Q: The target is the cytochrome bc1 complex Rieske iron-sulfur subunit from Micrococcaceae: MGAAALGLAACGPSGPAEIPEATGKPEAVMKVSDLAVGSQASAAAGQTKLVLFRPSEKEVLAFSAVCTHAGCEVTPGSENRFHCPCHESWFKAEDGTVISGPANAPLPRFACEIKGEDILVYI

The starting nanobody, numbered sequentially along its chain, is: QLQLVESGGGLVQAGGSMRLSCAASGSTFSYAAGWHRQAPGKQRELVAAISDAGTYYDDSVKGRFTISRDNTKNTVYLQMNSLKVEDTAVYYCARHDYSDKDKIYWGQGTQVTVSS

A: All structures and binding outcomes here are a model's predictions, and none is measured in an assay.

Q: What do the binder edits H96Y and I104R, both in CDR3, do?

A: Together they are predicted to be very damaging. Originally, binder H96 rests against target C72, C86 and H87, and binder I104 also meets H87. With a larger ring and a new positive charge there, the nanobody cannot be placed reliably, and this trial cannot separate the two effects.

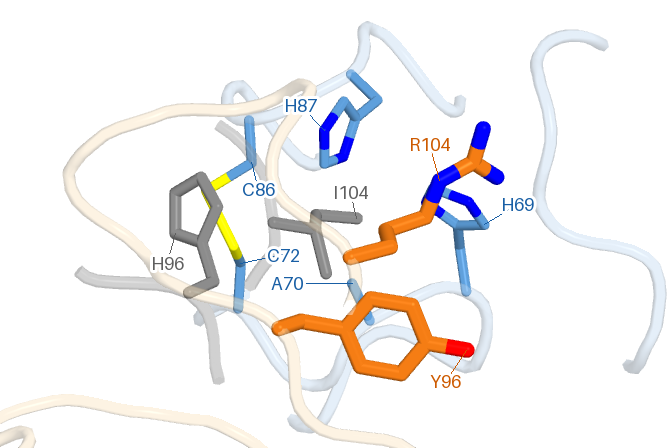
H96Y and I104R near target H69, A70, C72, C86 and H87, with old side chains gray, new ones orange and target residues blue. Throughout, dashed lines are the polar contacts of just the one model drawn; the text follows the consensus of the predictions, so the two can differ.

Q: What about A53G in CDR2?

A: It scores far below the running best, still the starting design. Binder A53 lies against target K49 and E73 and forms a backbone-to-backbone hydrogen bond with K49. Glycine removes the methyl group and loosens the backbone, which may be why no dependable complex emerges.

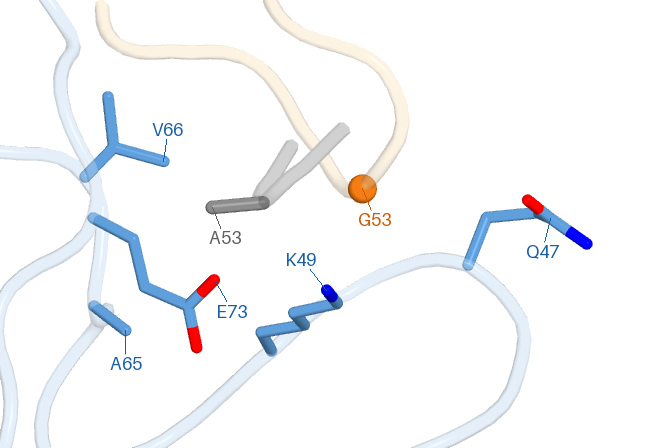
A53G overlaid on the earlier pose, with target Q47, K49, A65, V66 and E73.

Q: And G54P in CDR2 with Y98F in CDR3?

A: That variant is predicted to bind far worse, with its placement uncertain. Beforehand, binder G54 grazes target Q47 and V66, while binder Y98 leans on target C72 and C86. Proline may distort the loop, or the lost hydroxyl may matter.

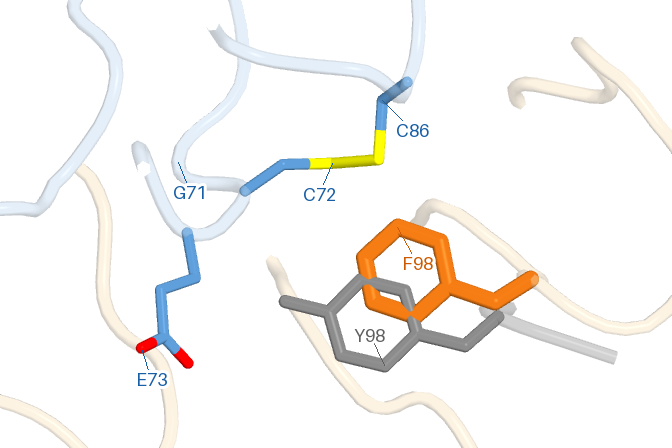
Y98F overlaid on the earlier pose, with target G71, C72, E73 and C86.

Q: How do S51I and Y56W fare in CDR2?

A: They score far below the running best. Binder S51 hydrogen-bonds to the backbone of target G71, and binder Y56 covers target V66, T68 and P108. Isoleucine has no hydroxyl to offer and tryptophan needs more room, but without a reliable structure either explanation is tentative.

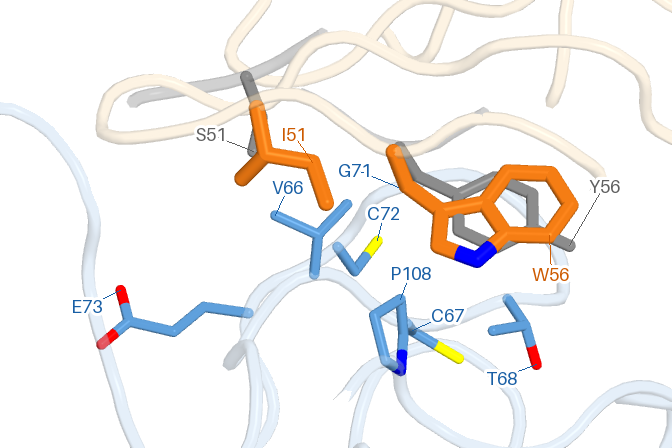
S51I and Y56W on the earlier pose, with target V66, T68, G71 and P108.

Q: What if CDR2 takes A53I and Y56L?

A: Much worse binding is predicted, with no settled arrangement. A branched side chain at binder position 53 could crowd target K49 and E73, while leucine may cover target V66 and P108 less well than tyrosine's flat ring.

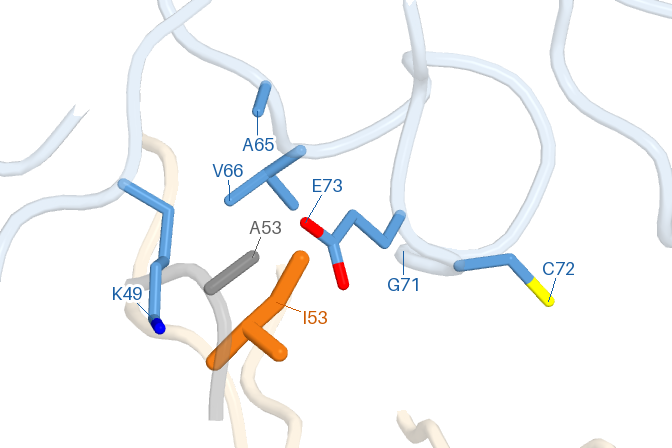
A53I beside target K49, A65, V66 and E73.

Q: What comes of Y98E and I104K in CDR3?

A: The pair is predicted to be severely damaging. Charges replace the ring against target C72 and C86 and the hydrocarbon against target H87. Burying them could be costly, though the new contacts are unresolved.

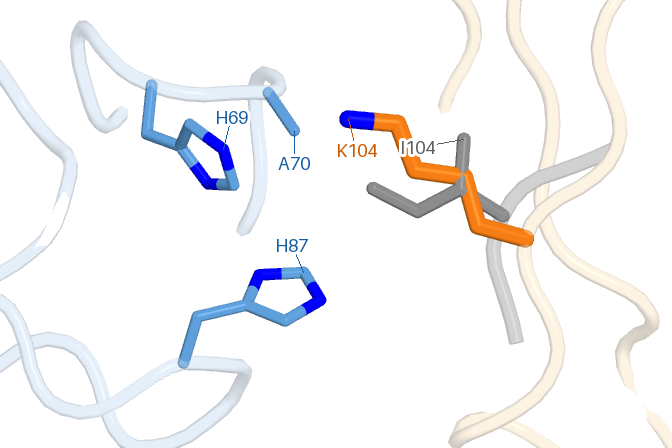
I104K on the earlier pose, with target H69, A70 and H87.

Q: And S51K with A53K?

A: This variant scores far below the running best and has no clear docking position. Two long, positive side chains replace small ones at target G71, K49 and E73, so crowding or repulsion from K49 is plausible.

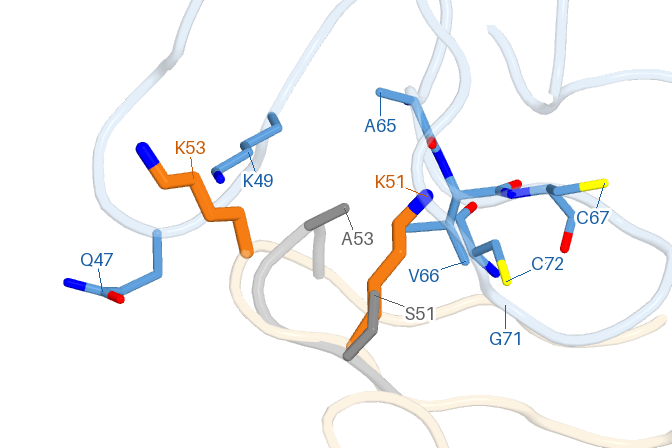
S51K and A53K on the earlier pose, with target K49, V66, G71 and C72.

Q: What does Y56M do alone?

A: It is predicted to be very damaging, leaving the binding geometry uncertain. Methionine is hydrophobic but narrow and flexible, which suggests that target V66, T68 and P108 favor tyrosine's broad, rigid shape.

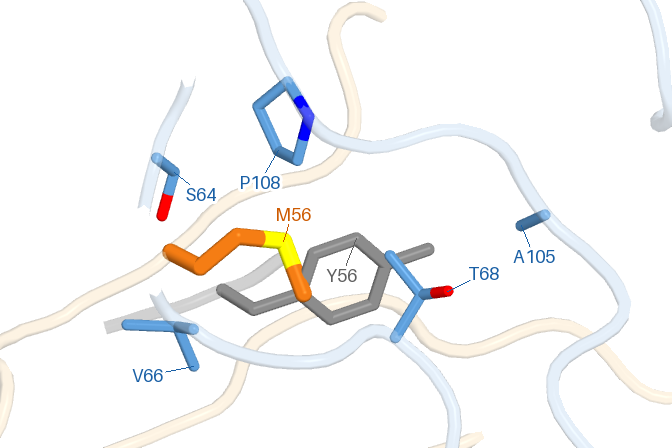
Y56M beside target S64, V66, T68, A105 and P108.

Q: And H96Y alone?

A: It is predicted to bind worse. Tyrosine keeps histidine's contacts with target C72, C86 and H87, while binder K101 gains contact with C86 and a backbone hydrogen bond to H87. Those contacts do not explain the decline. It is milder than in the first trial, suggesting that I104R adds harm there.

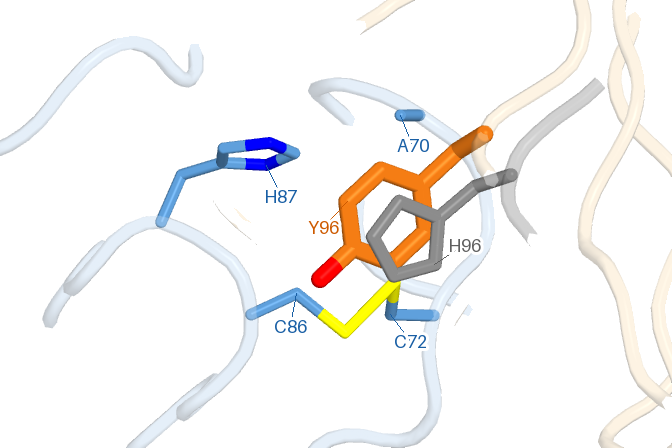
H96Y beside target A70, C72, C86 and H87.

Q: How does A53E compare?

A: It scores far below the running best, with no trustworthy placement. Glutamate might in principle pair with target K49, but alanine also touches target E73. Repulsion from that acid, or simple bulk, may outweigh any attraction.

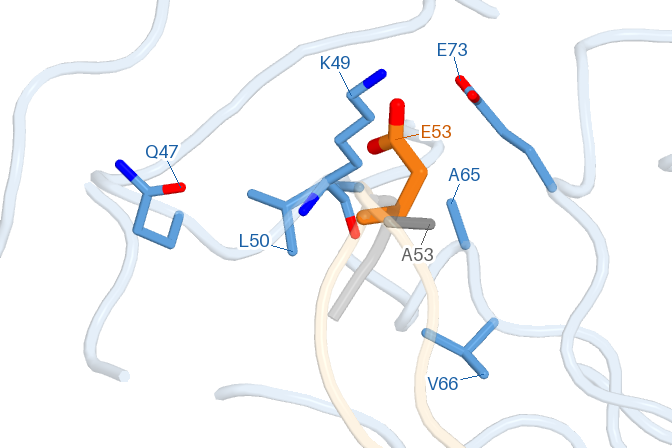
A53E on the earlier pose, with target Q47, K49, V66 and E73.

Q: What about K101N with I104L in CDR3?

A: The prediction is for much worse binding, so the starting design remains the running best. There, binder K101 only brushes target P85, C86 and H87, and binder I104 meets H87. The edits remove a charge and move a side-chain branch, but the modelled complex is too uncertain to show which matters.

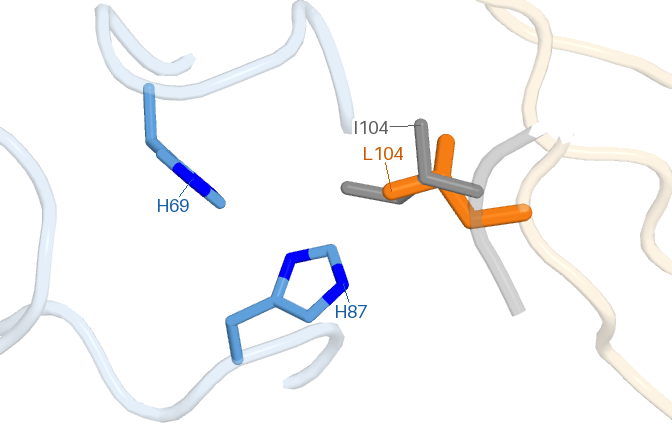
I104L on the earlier pose, with target H69 and H87.

Q: And I104L by itself?

A: It is predicted to be advantageous and is carried into a new running best. Leucine contacts target A70, whereas isoleucine meets target H87. Binder Y31 gains contact with target C72 and a hydrogen bond to the backbone of target E73, and the backbone of binder D102 hydrogen-bonds to H87. Binder A32 and Y98 lose contact with C72.

Leucine branches farther from the backbone, which may let the interface settle differently. The comparison also points to K101N as the harmful edit in the previous trial.

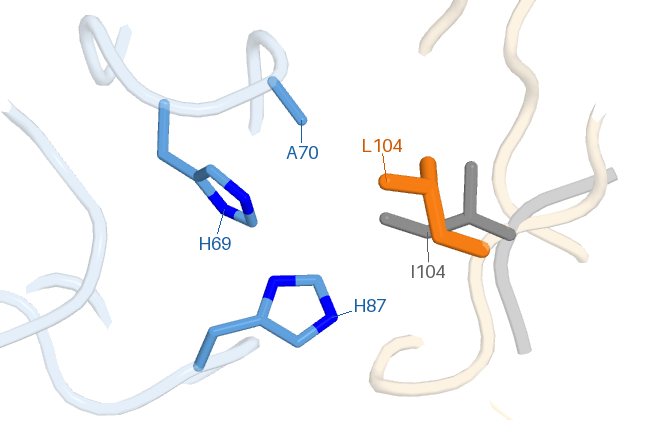
I104L beside target H69, A70 and H87.

Q: What happens on adding F29S in CDR1 and D102Q in CDR3?

A: The variant scores above the running best, and both edits are kept. Binder position 29 has no persistent target contact before or after. Binder Q102 lacks the aspartate residue's backbone hydrogen bond to target H87 and only skims target P85, C86, H87 and E88.

Elsewhere, binder H96 gains a hydrogen bond to H87, binder A32 and Y98 regain target C72, and binder Y31 loses its links to target C72 and E73. Removing a negative charge near E88 may help, but neither edit can be credited alone.

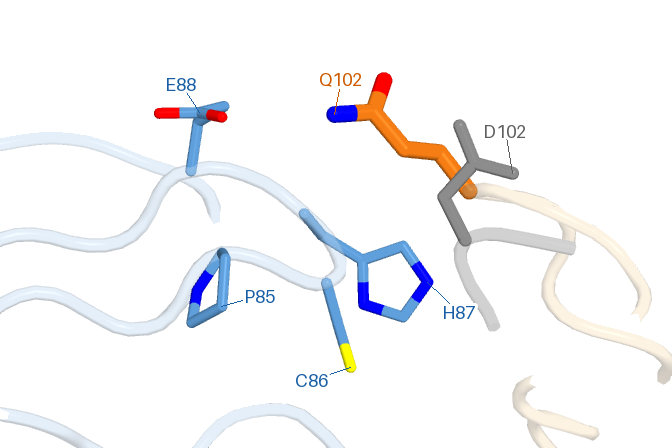
D102Q beside target P85, C86, H87 and E88.

Q: How do G54E and Y56W fare on that background?

A: They are predicted to be highly damaging, and no reliable complex results. Glutamate adds bulk and charge where glycine lightly touches target Q47 and V66, and tryptophan enlarges the ring over target V66, T68 and P108. Either could disturb the fit.

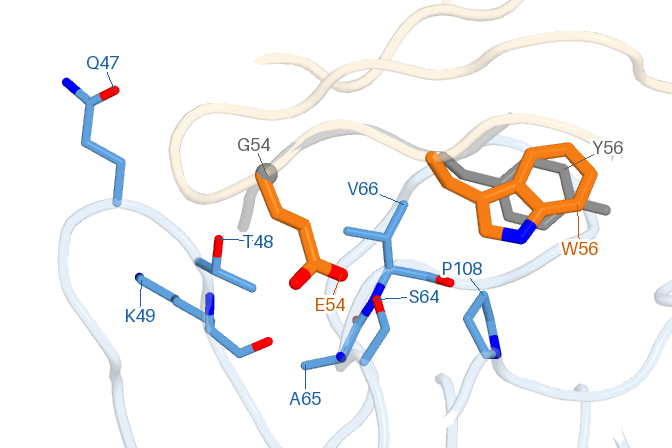
G54E and Y56W on the earlier pose, with target Q47, K49, V66 and P108.

Q: What about H96F and K103M in CDR3?

A: This variant is predicted to bind far worse, with its orientation in doubt. Phenylalanine cannot reproduce the hydrogen bond from binder H96 to target H87, a plausible cause. Binder K103 is only marginally in contact with H87, but losing its charge could contribute.

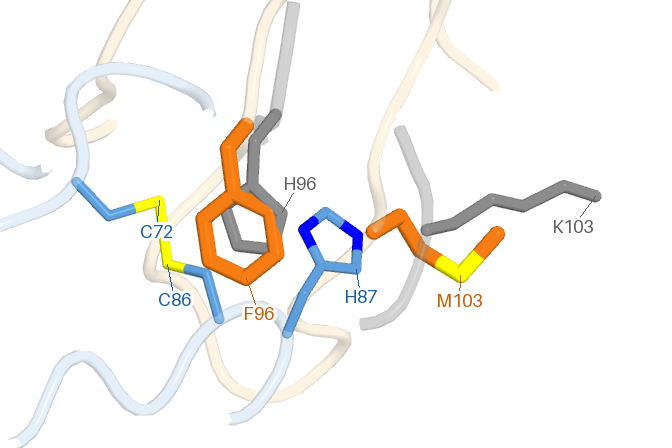
H96F and K103M beside target C72, C86 and H87.

Q: And Q102M?

A: It scores far below the running best and cannot be positioned with confidence. Glutamine's faint contacts with target P85 through E88 do not explain so large a drop. Perhaps this loop position needs a polar side chain.

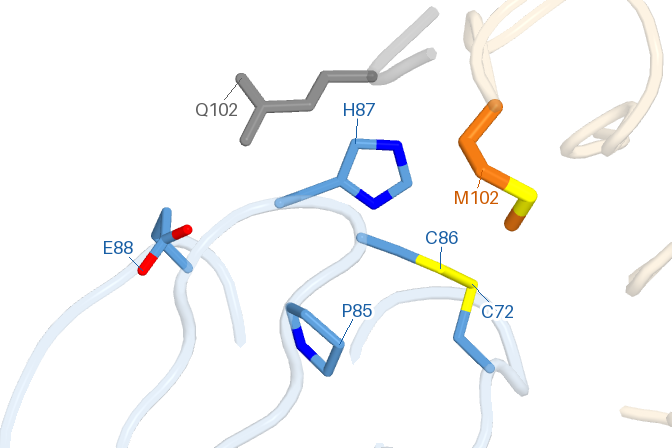
Q102M on the earlier pose, with target P85, C86, H87 and E88.

Q: Which design is best overall?

A: The one carrying F29S, D102Q and I104L, which has a confidently modelled interface and is predicted to bind far better than the start: QLQLVESGGGLVQAGGSMRLSCAASGSTSSYAAGWHRQAPGKQRELVAAISDAGTYYDDSVKGRFTISRDNTKNTVYLQMNSLKVEDTAVYYCARHDYSDKQKLYWGQGTQVTVSS

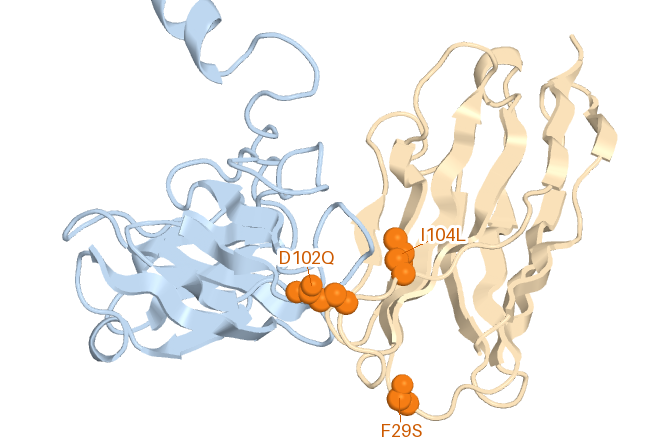
The whole final complex, with the target pale blue, the binder pale orange and side chains that differ from the start as orange spheres.

Q: What does this target want from a binder?

A: In CDR2, the predictions favor small residues beside an aromatic one: binder S51 hydrogen-bonding to the backbone of target G71, alanine at 53 against target K49 and E73, and tyrosine at 56 over target V66, T68 and P108. Binder A32 and framework L46, neither of them varied, add contacts with target G71 and C72 and with target T68, respectively.

In CDR3, they favor histidine at 96 against target C72, C86 and H87, with a hydrogen bond to H87. Tyrosine at 98 meets the same cysteines and hydrogen-bonds to the backbone of target E73, and leucine at 104 fits against target A70 and H87. Lysine at 101 and glutamine at 102 are preferred over asparagine and methionine, respectively, despite their light contacts.

The predictions argue against shrinking or enlarging binder A53, replacing binder Y56 with a flexible chain, and putting a larger ring at 96. New charges at binder positions 51, 54, 98 and 104 also look unfavorable, though that evidence comes only from paired edits.